# Substitutions in an antibody Fv modelled against sporulation protein YqfC

The starting design was an antibody Fv whose heavy and light chains both rested on the sporulation protein YqfC. All structures and effects described here were predicted rather than measured, and real binding may differ.

Target sequence: MKRWSRRLRQLAGGVLDLPQDVVLEVPRITMIGHLQMYIENHRGVLHFSEKELRLLLTNGQMIVSGEQLVIRAILPEEVLLEGRIGGVKFLETGPQSS

Starting design: VH: QVQLTESGPGLVAPSQSLSITCTVSGFSLTSYDVHWVRQPPGKGLEWLVVITRRGGTFYNSALKSRLSISKDNSKSQVFLKMNSLQTDDTAMYYCARGKNLDYWGQGTTLTVSS VL: DIELTQSPATLSVTPGDSVSLSCRASQSLFRFVHWYQQKSHESPRLLIKYATQLESGIPSRFSGSGSGTDFTLSINSVETEDFGMYFCQQALLVLATFGGGTKLEIK

Predicted complex (target, then binder):
């Protein structure tokens, strides 16, 4: 006997699967290992070099450190980064902080 | 109708401080970033600072020690402060909207002169 | 820092001529270049965003092209209202930089 509650959760999951990054206006980061990073919902590039990608966020900054970093593709709020990614840091600033 | 309007002191002596207000209408400061850009007489445009819709800030590194930006979302106002003014800070000062700078104010002239 | 070199510095034309204005970047900007018009005693006006996208309300005689390091603003059949300064802006970095401008003037 197939349980309808599983089908109901599947339908509700589809409605409740709204991406949290859309709701909270925060970046969405998808990685393929430490070699590729796809970043959505950023506010622009602050700095870029082979060792660092720094992005403006709605409420602060994010910093990607690594080696041989290359911007493979970029759109107004999206970036595909390739290289040897070593770390990600977030710098949050409160209202009117700088 | 989107509008930005700058207001400031006009004439200021060297070593003093600048305070300029950008008043916006037709959009919410919680929905758009606001930038400040200046233009010295007869010269090109120089970007100064941004405040994001949720209050993040980023300053031109050459001027960072002298600049401060803040806003009051309920009053639709963005505030730019600059300390230790020099004569080469004489310029037209603009506020502009969003990531594309798609709307600009008319600008306010600052003259730094003894 | 990303440098933008605009050429020519001045372009003298007769209304009805078609012209092209050049903007060259010191490093790849992908398509992240905006173009602005600034008439005497006015604030800048956005014409083209992301190298090729015409801003709403801008006449279709304006167009943009290019990617990477070489960008062009074209005006097909210049009208008398088009005379003024034209600036390109690198929009890759939040710290915007602007070219030195091209003055479009009547011959």
């Amino acid at each position: 006997m197939k349980r309808w509650s599983r089908r109901l959760r599947q339908l509700a999951g589809g409605v409740l699967d709204l991406p949290q990054d859309v709701v909270l206006e925060v970046p969405r980061i998808t990685m393929i290992g430490h070699l590729q990073m796809y970043i959505e919902n950023h506010r622009g590039v602050l700095h870029f070099s082979e060792k660092e990608l720094r992005l403006l966020l709605t409420n602060g900054q994010m910093i990607v450190s690594g080696e041989q970093l290359v911007i493979r593709a970029i759109l107004p709020e999206e970036v595909l980064l390739e290289g040897r990614i070593g770390g990600v840091k977030f710098l949050e600033t409160g209202p009117q902080s700088s | 109708q989107v509008q930005l309007t700058e207001s400031g002191p006009g004439l200021v002596a060297p070593s003093q401080s600048l305070s300029i207000t950008c008043t916006v209408s037709g959009f919410s400061l919680t929905s758009y970033d606001v930038h400040w850009v200046r233009q010295p007489p007869g010269k090109g445009l120089e970007w100064l600072v941004v405040i994001t819709r949720r209050g993040g800030t980023f300053y031109n590194s050459a001027l960072k020690s002298r600049l401060s930006i803040s806003k009051d979302n309920s009053k639709s106002q963005v505030f730019l402060k600059m300390n230790s003014l020099q004569t080469d800070d004489t310029a037209m000062y603009y506020c502009a909207r969003g990531k594309n700078l798609d709307y600009w104010g008319q600008g306010t002239t600052l003259t730094v002169s003894s | 820092d990303i440098e933008l070199t605009q050429s020519p510095a001045t372009l003298s034309v007769t209304p009805g001529d078609s012209v092209s204005l050049s903007c060259r970047a010191s490093q790849s900007l992908f398509r992240f270049v905006h173009w602005y018009q600034q008439k005497s005693h006015e604030s800048p006006r956005l014409l083209i965003k992301y190298a090729t996208q015409l801003e709403s309300g801008i006449p279709s005689r304006f167009s943009g092209s290019g990617s990477g390091t070489d960008f062009t603003l074209s005006i097909n059949s210049v009208e008398t209202e088009d005379f003024g300064m034209y600036f390109c802006q690198q929009a890759l970095l939040v710290l915007a930089t602007f070219g030195g401008g091209t003055k479009l003037e009547i011959k």

Residues are numbered sequentially along each chain, and those of the antibody are marked heavy or light. Light F30, F32 and Y50 covered target I71, I74, L75 and P76. Light L93 and V94 lay along target G44 to L46, with a backbone hydrogen bond joining light V94 to target V45. Heavy CDR-H2 met target L46, L56 and T58, while heavy D33, R53 and K99 formed salt bridges with target R43, E25 and E77, respectively.

## Heavy R53Y

Besides pairing with target E25, heavy R53 touched target T58 and sat near the like charge of R43. With tyrosine in its place, computed binding went down sharply. The tyrosine hydrogen-bonded to target E25 and lay against R43 and T58. In this setting, a neutral ring may have been a poor exchange for the salt bridge.

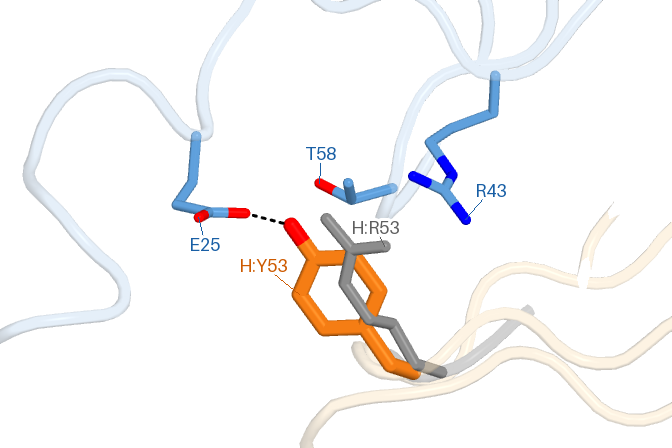
Heavy R53Y beside target E25, R43 and T58, with the old side chain gray, the new one orange and target residues blue. Only one of the repeated predictions is pictured each time, with dashes for its possible hydrogen bonds; the discussion ignores those that don't recur across predictions.

## Light F30Y

Light F30, which rested on target I71 and I74, became tyrosine. Computed binding was essentially unchanged, and the starting design was retained. The new ring held target I74 but not I71, suggesting that an aromatic residue could shift its contacts here at little cost.

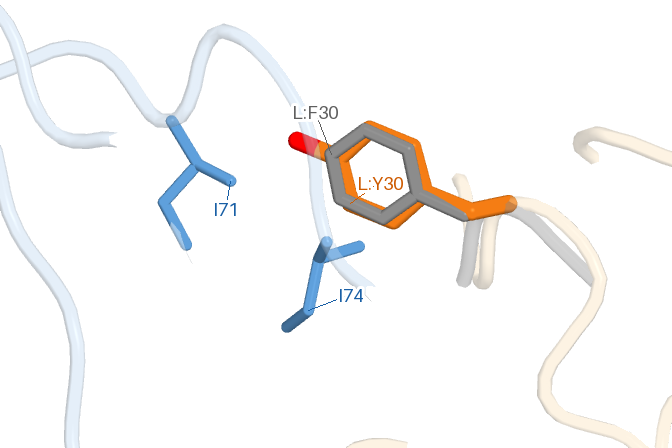
Light F30Y with target I71 and I74.

## Heavy I51F

This candidate put phenylalanine at heavy I51, which had no consistent contact with the target. Computed binding stayed about level, and the substitution was not kept. The phenylalanine also made no lasting contact. Heavy F58 gained target L56, while heavy D33 lost its salt bridge and heavy T52 lost both target L56 and a hydrogen bond to the T58 backbone. These shifts may have balanced out or mattered little.

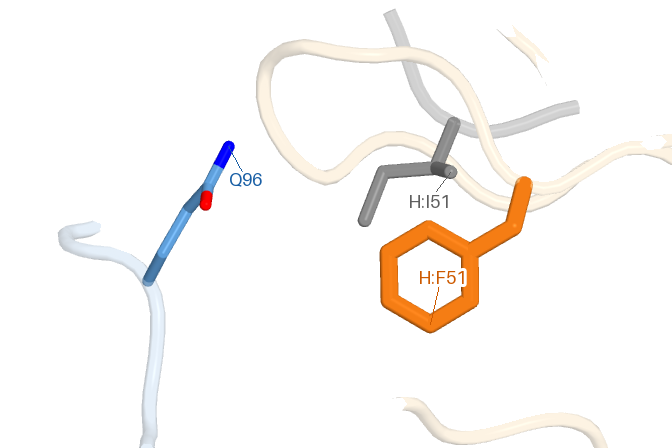
Heavy I51F with target Q96.

## Heavy F58V

Heavy F58 lay against target L46 and was replaced by the smaller valine. Computed binding went up, making this the best design so far. Valine still reached target L46, and heavy R54 gained a hydrogen bond to target N59 as heavy T52 let go of target T58. The compact side chain perhaps allowed the loop to settle more favorably.

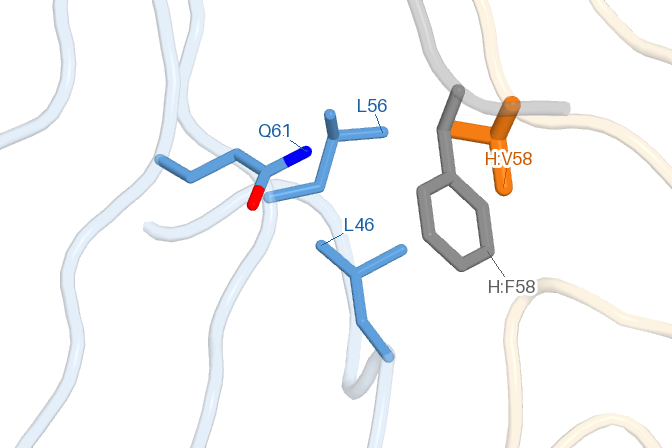
Heavy F58V with target L46, L56 and Q61.

## Heavy R53N and light L93G

On the design carrying heavy V58, asparagine replaced heavy R53, the partner of target E25, and glycine replaced light L93, which touched target V45. Computed binding went down steeply, and the Fv could not be placed reliably. Loss of the salt bridge, loss of nonpolar contact or a more flexible CDR-L3 could each have contributed.

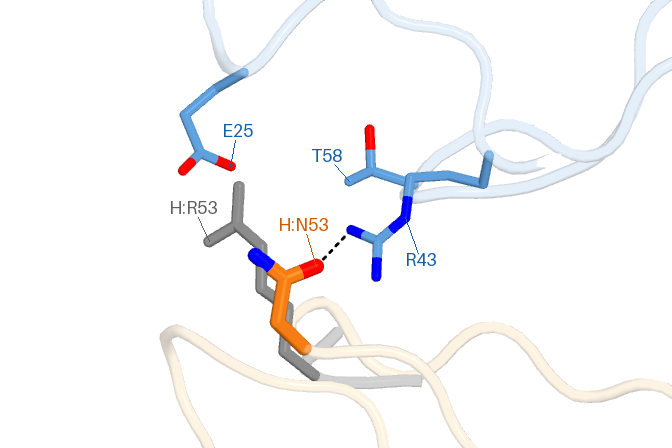
Heavy R53N with target E25, R43 and T58.

## Heavy G56L

Heavy G56, which only grazed target T93, was changed to leucine. Computed binding went up, and the substitution was carried forward with heavy F58V. The leucine settled against target N59 and G60, although light V94 lost contact with target L56. The gain probably came from covering a target loop that glycine, lacking a side chain, could not reach.

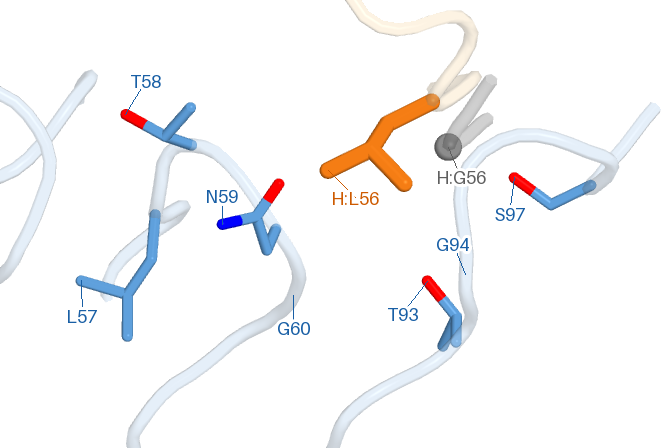
Heavy G56L with target L57 to G60 and T93.

## Light V94Y

Tyrosine was tried at light V94, which touched target G44 and L46 and bonded to the V45 backbone. Relative to the best design so far, computed binding went down. The backbone bond survived, and the ring met target L46 and L56 but not G44. Heavy V58 lost target L56, so the bulky ring may have displaced it.

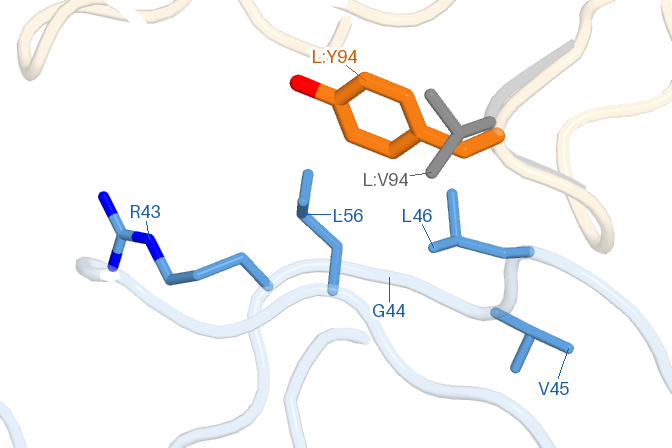
Light V94Y with target R43 to L46 and L56.

## Light Y50G and light L93M

Light Y50, lying on target P76, became glycine, and light L93, lying on target V45, became methionine. The pair sent computed binding down. Methionine preserved the target V45 contact and light V94 regained target L56, but glycine made no stable contact. Removing the ring from proline was a plausible cause, though neither substitution was tested alone.

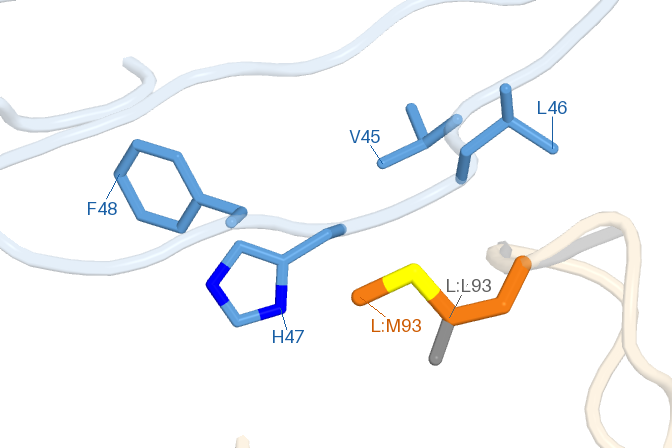
Light L93M with target V45, L46, H47 and F48.

## Light F30V

Valine replaced the light F30 ring that spanned target I71 and I74. Computed binding went down by a wide margin, and no dependable arrangement of the complex emerged. Because tyrosine had been tolerated, this position appeared to need the reach or flat surface of a ring, beyond hydrophobicity alone.

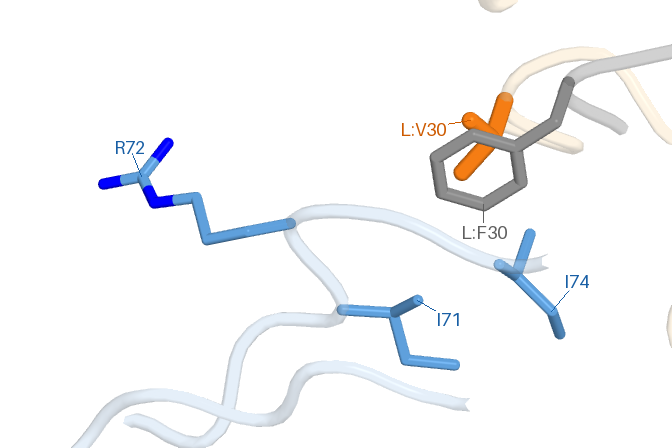
Light F30V with target I71, R72 and I74.

## Heavy K99N and light Y50E

Heavy K99, which paired with target E77 and hydrogen-bonded to the P76 backbone, became asparagine. Light Y50, also on target P76, became glutamate. For this candidate, computed binding went down. Asparagine made no persistent contact, and glutamate merely brushed the proline. The lost contacts, or the more negative charge near target E77, might have been responsible.

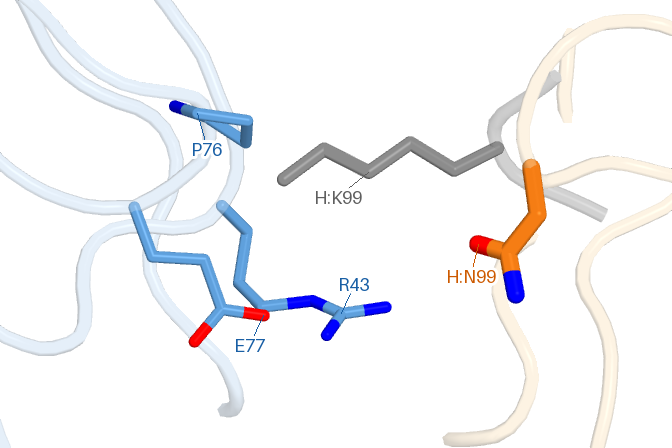
Heavy K99N with target R43, P76 and E77.

## Light F32V and light L92V

Valines replaced light F32, which covered target I74, L75 and P76, and light L92, which touched target I74. Computed binding went down markedly, leaving the position of the Fv uncertain. Two shorter side chains probably covered this hydrophobic patch poorly, but their effects could not be separated.

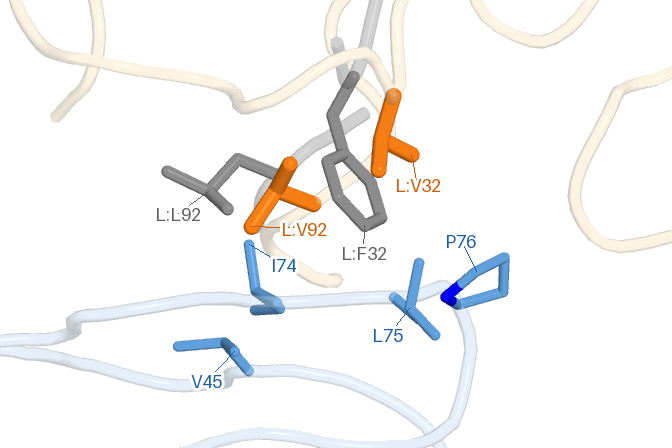
Light F32V and L92V, overlaid on the earlier design's pose, with target V45, I74, L75 and P76.

## Heavy R53P and light L92F

Proline replaced heavy R53, still paired with target E25 and close to R43, while phenylalanine replaced light L92 on target I74. Computed binding went up, and both substitutions joined the best design so far. The phenylalanine bridged target V45, I71 and I74. Proline had no regular target contact, and heavy K99 lost its bond to the target P76 backbone.

Broader hydrophobic coverage, perhaps with less repulsion from target R43, may have outweighed the lost bonds. Neither substitution could be credited alone, but the heavy R53 salt bridge was evidently dispensable in this combination.

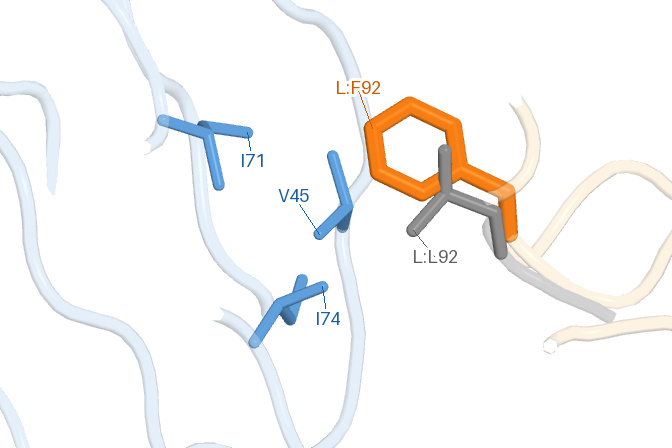
Light L92F with target V45, I71 and I74.

## Heavy L56A and light F92R

Heavy L56, against target N59 and G60, was shortened to alanine, and light F92, against target V45, I71 and I74, became arginine. Computed binding went far down, with no trustworthy placement of the Fv. A charge among nonpolar side chains was probably costly, and alanine may also have given up the loop contact.

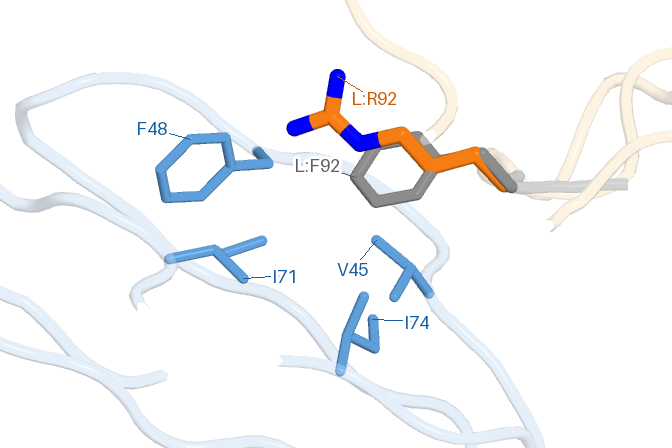
Light F92R, overlaid on the earlier design's pose, with target V45, F48, I71 and I74.

## Heavy L56F and light F30K

Phenylalanine took the place of heavy L56 on target N59 and G60, and lysine that of light F30 on target I71 and I74. Together they drove computed binding down strongly. Heavy F56 touched target L56, G60 and T93, while light K30 retained only target I74. Heavy D33, P53 and K99 gained contacts with target R43, but heavy R54 lost its bond to target N59 and light F92 lost target V45. The result fitted a need for a ring at light position 30, although the heavy substitution could also have hurt.

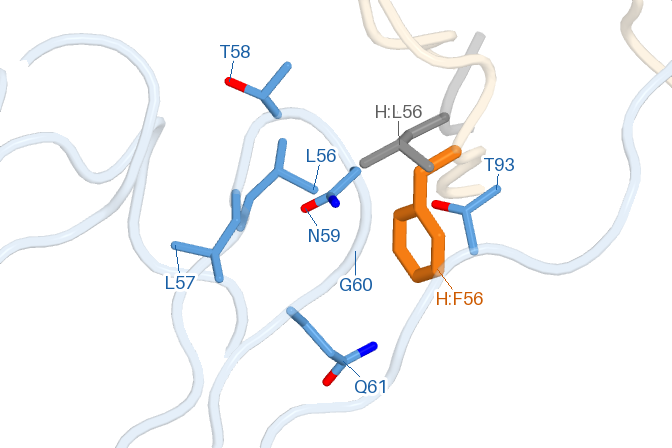
Heavy L56F with target L56 to Q61 and T93.

## Light L93Q

Light L93, resting on target V45, was exchanged for glutamine. Computed binding hardly moved, and leucine was retained. Glutamine only skimmed target V45 to F48, while heavy D33 gained a salt bridge with target R43. Close nonpolar contact at this position therefore seemed to be optional.

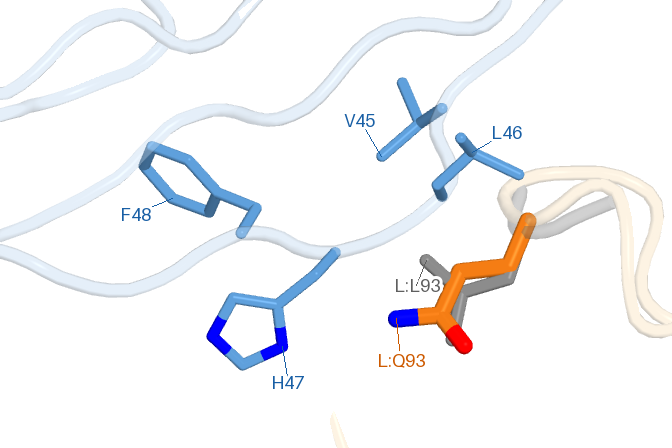
Light L93Q with target V45, L46, H47 and F48.

## The design with heavy R53P, G56L and F58V and light L92F

The best design overall carried these four substitutions. Its computed binding had gone up greatly from the start, and its interface was predicted with confidence.

Final design: VH: QVQLTESGPGLVAPSQSLSITCTVSGFSLTSYDVHWVRQPPGKGLEWLVVITPRGLTVYNSALKSRLSISKDNSKSQVFLKMNSLQTDDTAMYYCARGKNLDYWGQGTTLTVSS VL: DIELTQSPATLSVTPGDSVSLSCRASQSLFRFVHWYQQKSHESPRLLIKYATQLESGIPSRFSGSGSGTDFTLSINSVETEDFGMYFCQQAFLVLATFGGGTKLEIK

In this model, heavy R54 supplied the salt bridge to target E25 and also contacted target T58 and N59. Heavy K99 hydrogen-bonded to the target R43 backbone, and heavy N73, in the framework, made a backbone hydrogen bond to target S98.

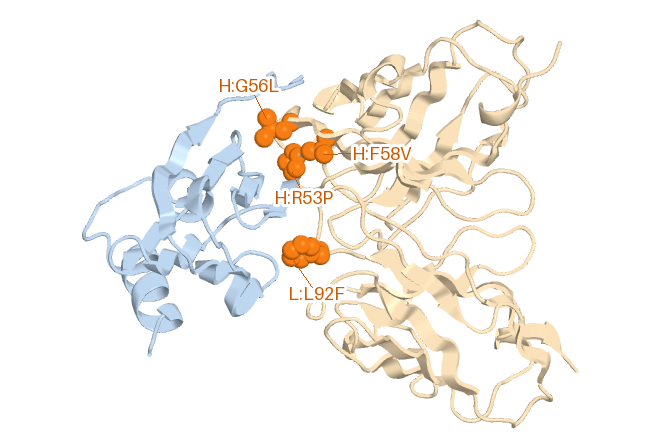
The final complex, with the target pale blue, the Fv pale orange and side chains that differ from the start as orange spheres.

The predictions favored broad aromatic cover of target V45, I71 and I74 to P76, supplied by light F30, F32, Y50 and F92. The evidence was most direct at light position 30, since the others changed only in pairs. Around target L46 and L56, compact valines at heavy 58 and light 94 fared better than the rings tried there, and leucine at heavy 56 usefully reached target N59 and G60. Polar contacts from heavy R54 and K99 accompanied this packing, though individual salt bridges came and went. The changes to avoid, as modelled, were short or charged side chains over the hydrophobic patch, aromatic bulk beside target L46, and tyrosine at heavy 53.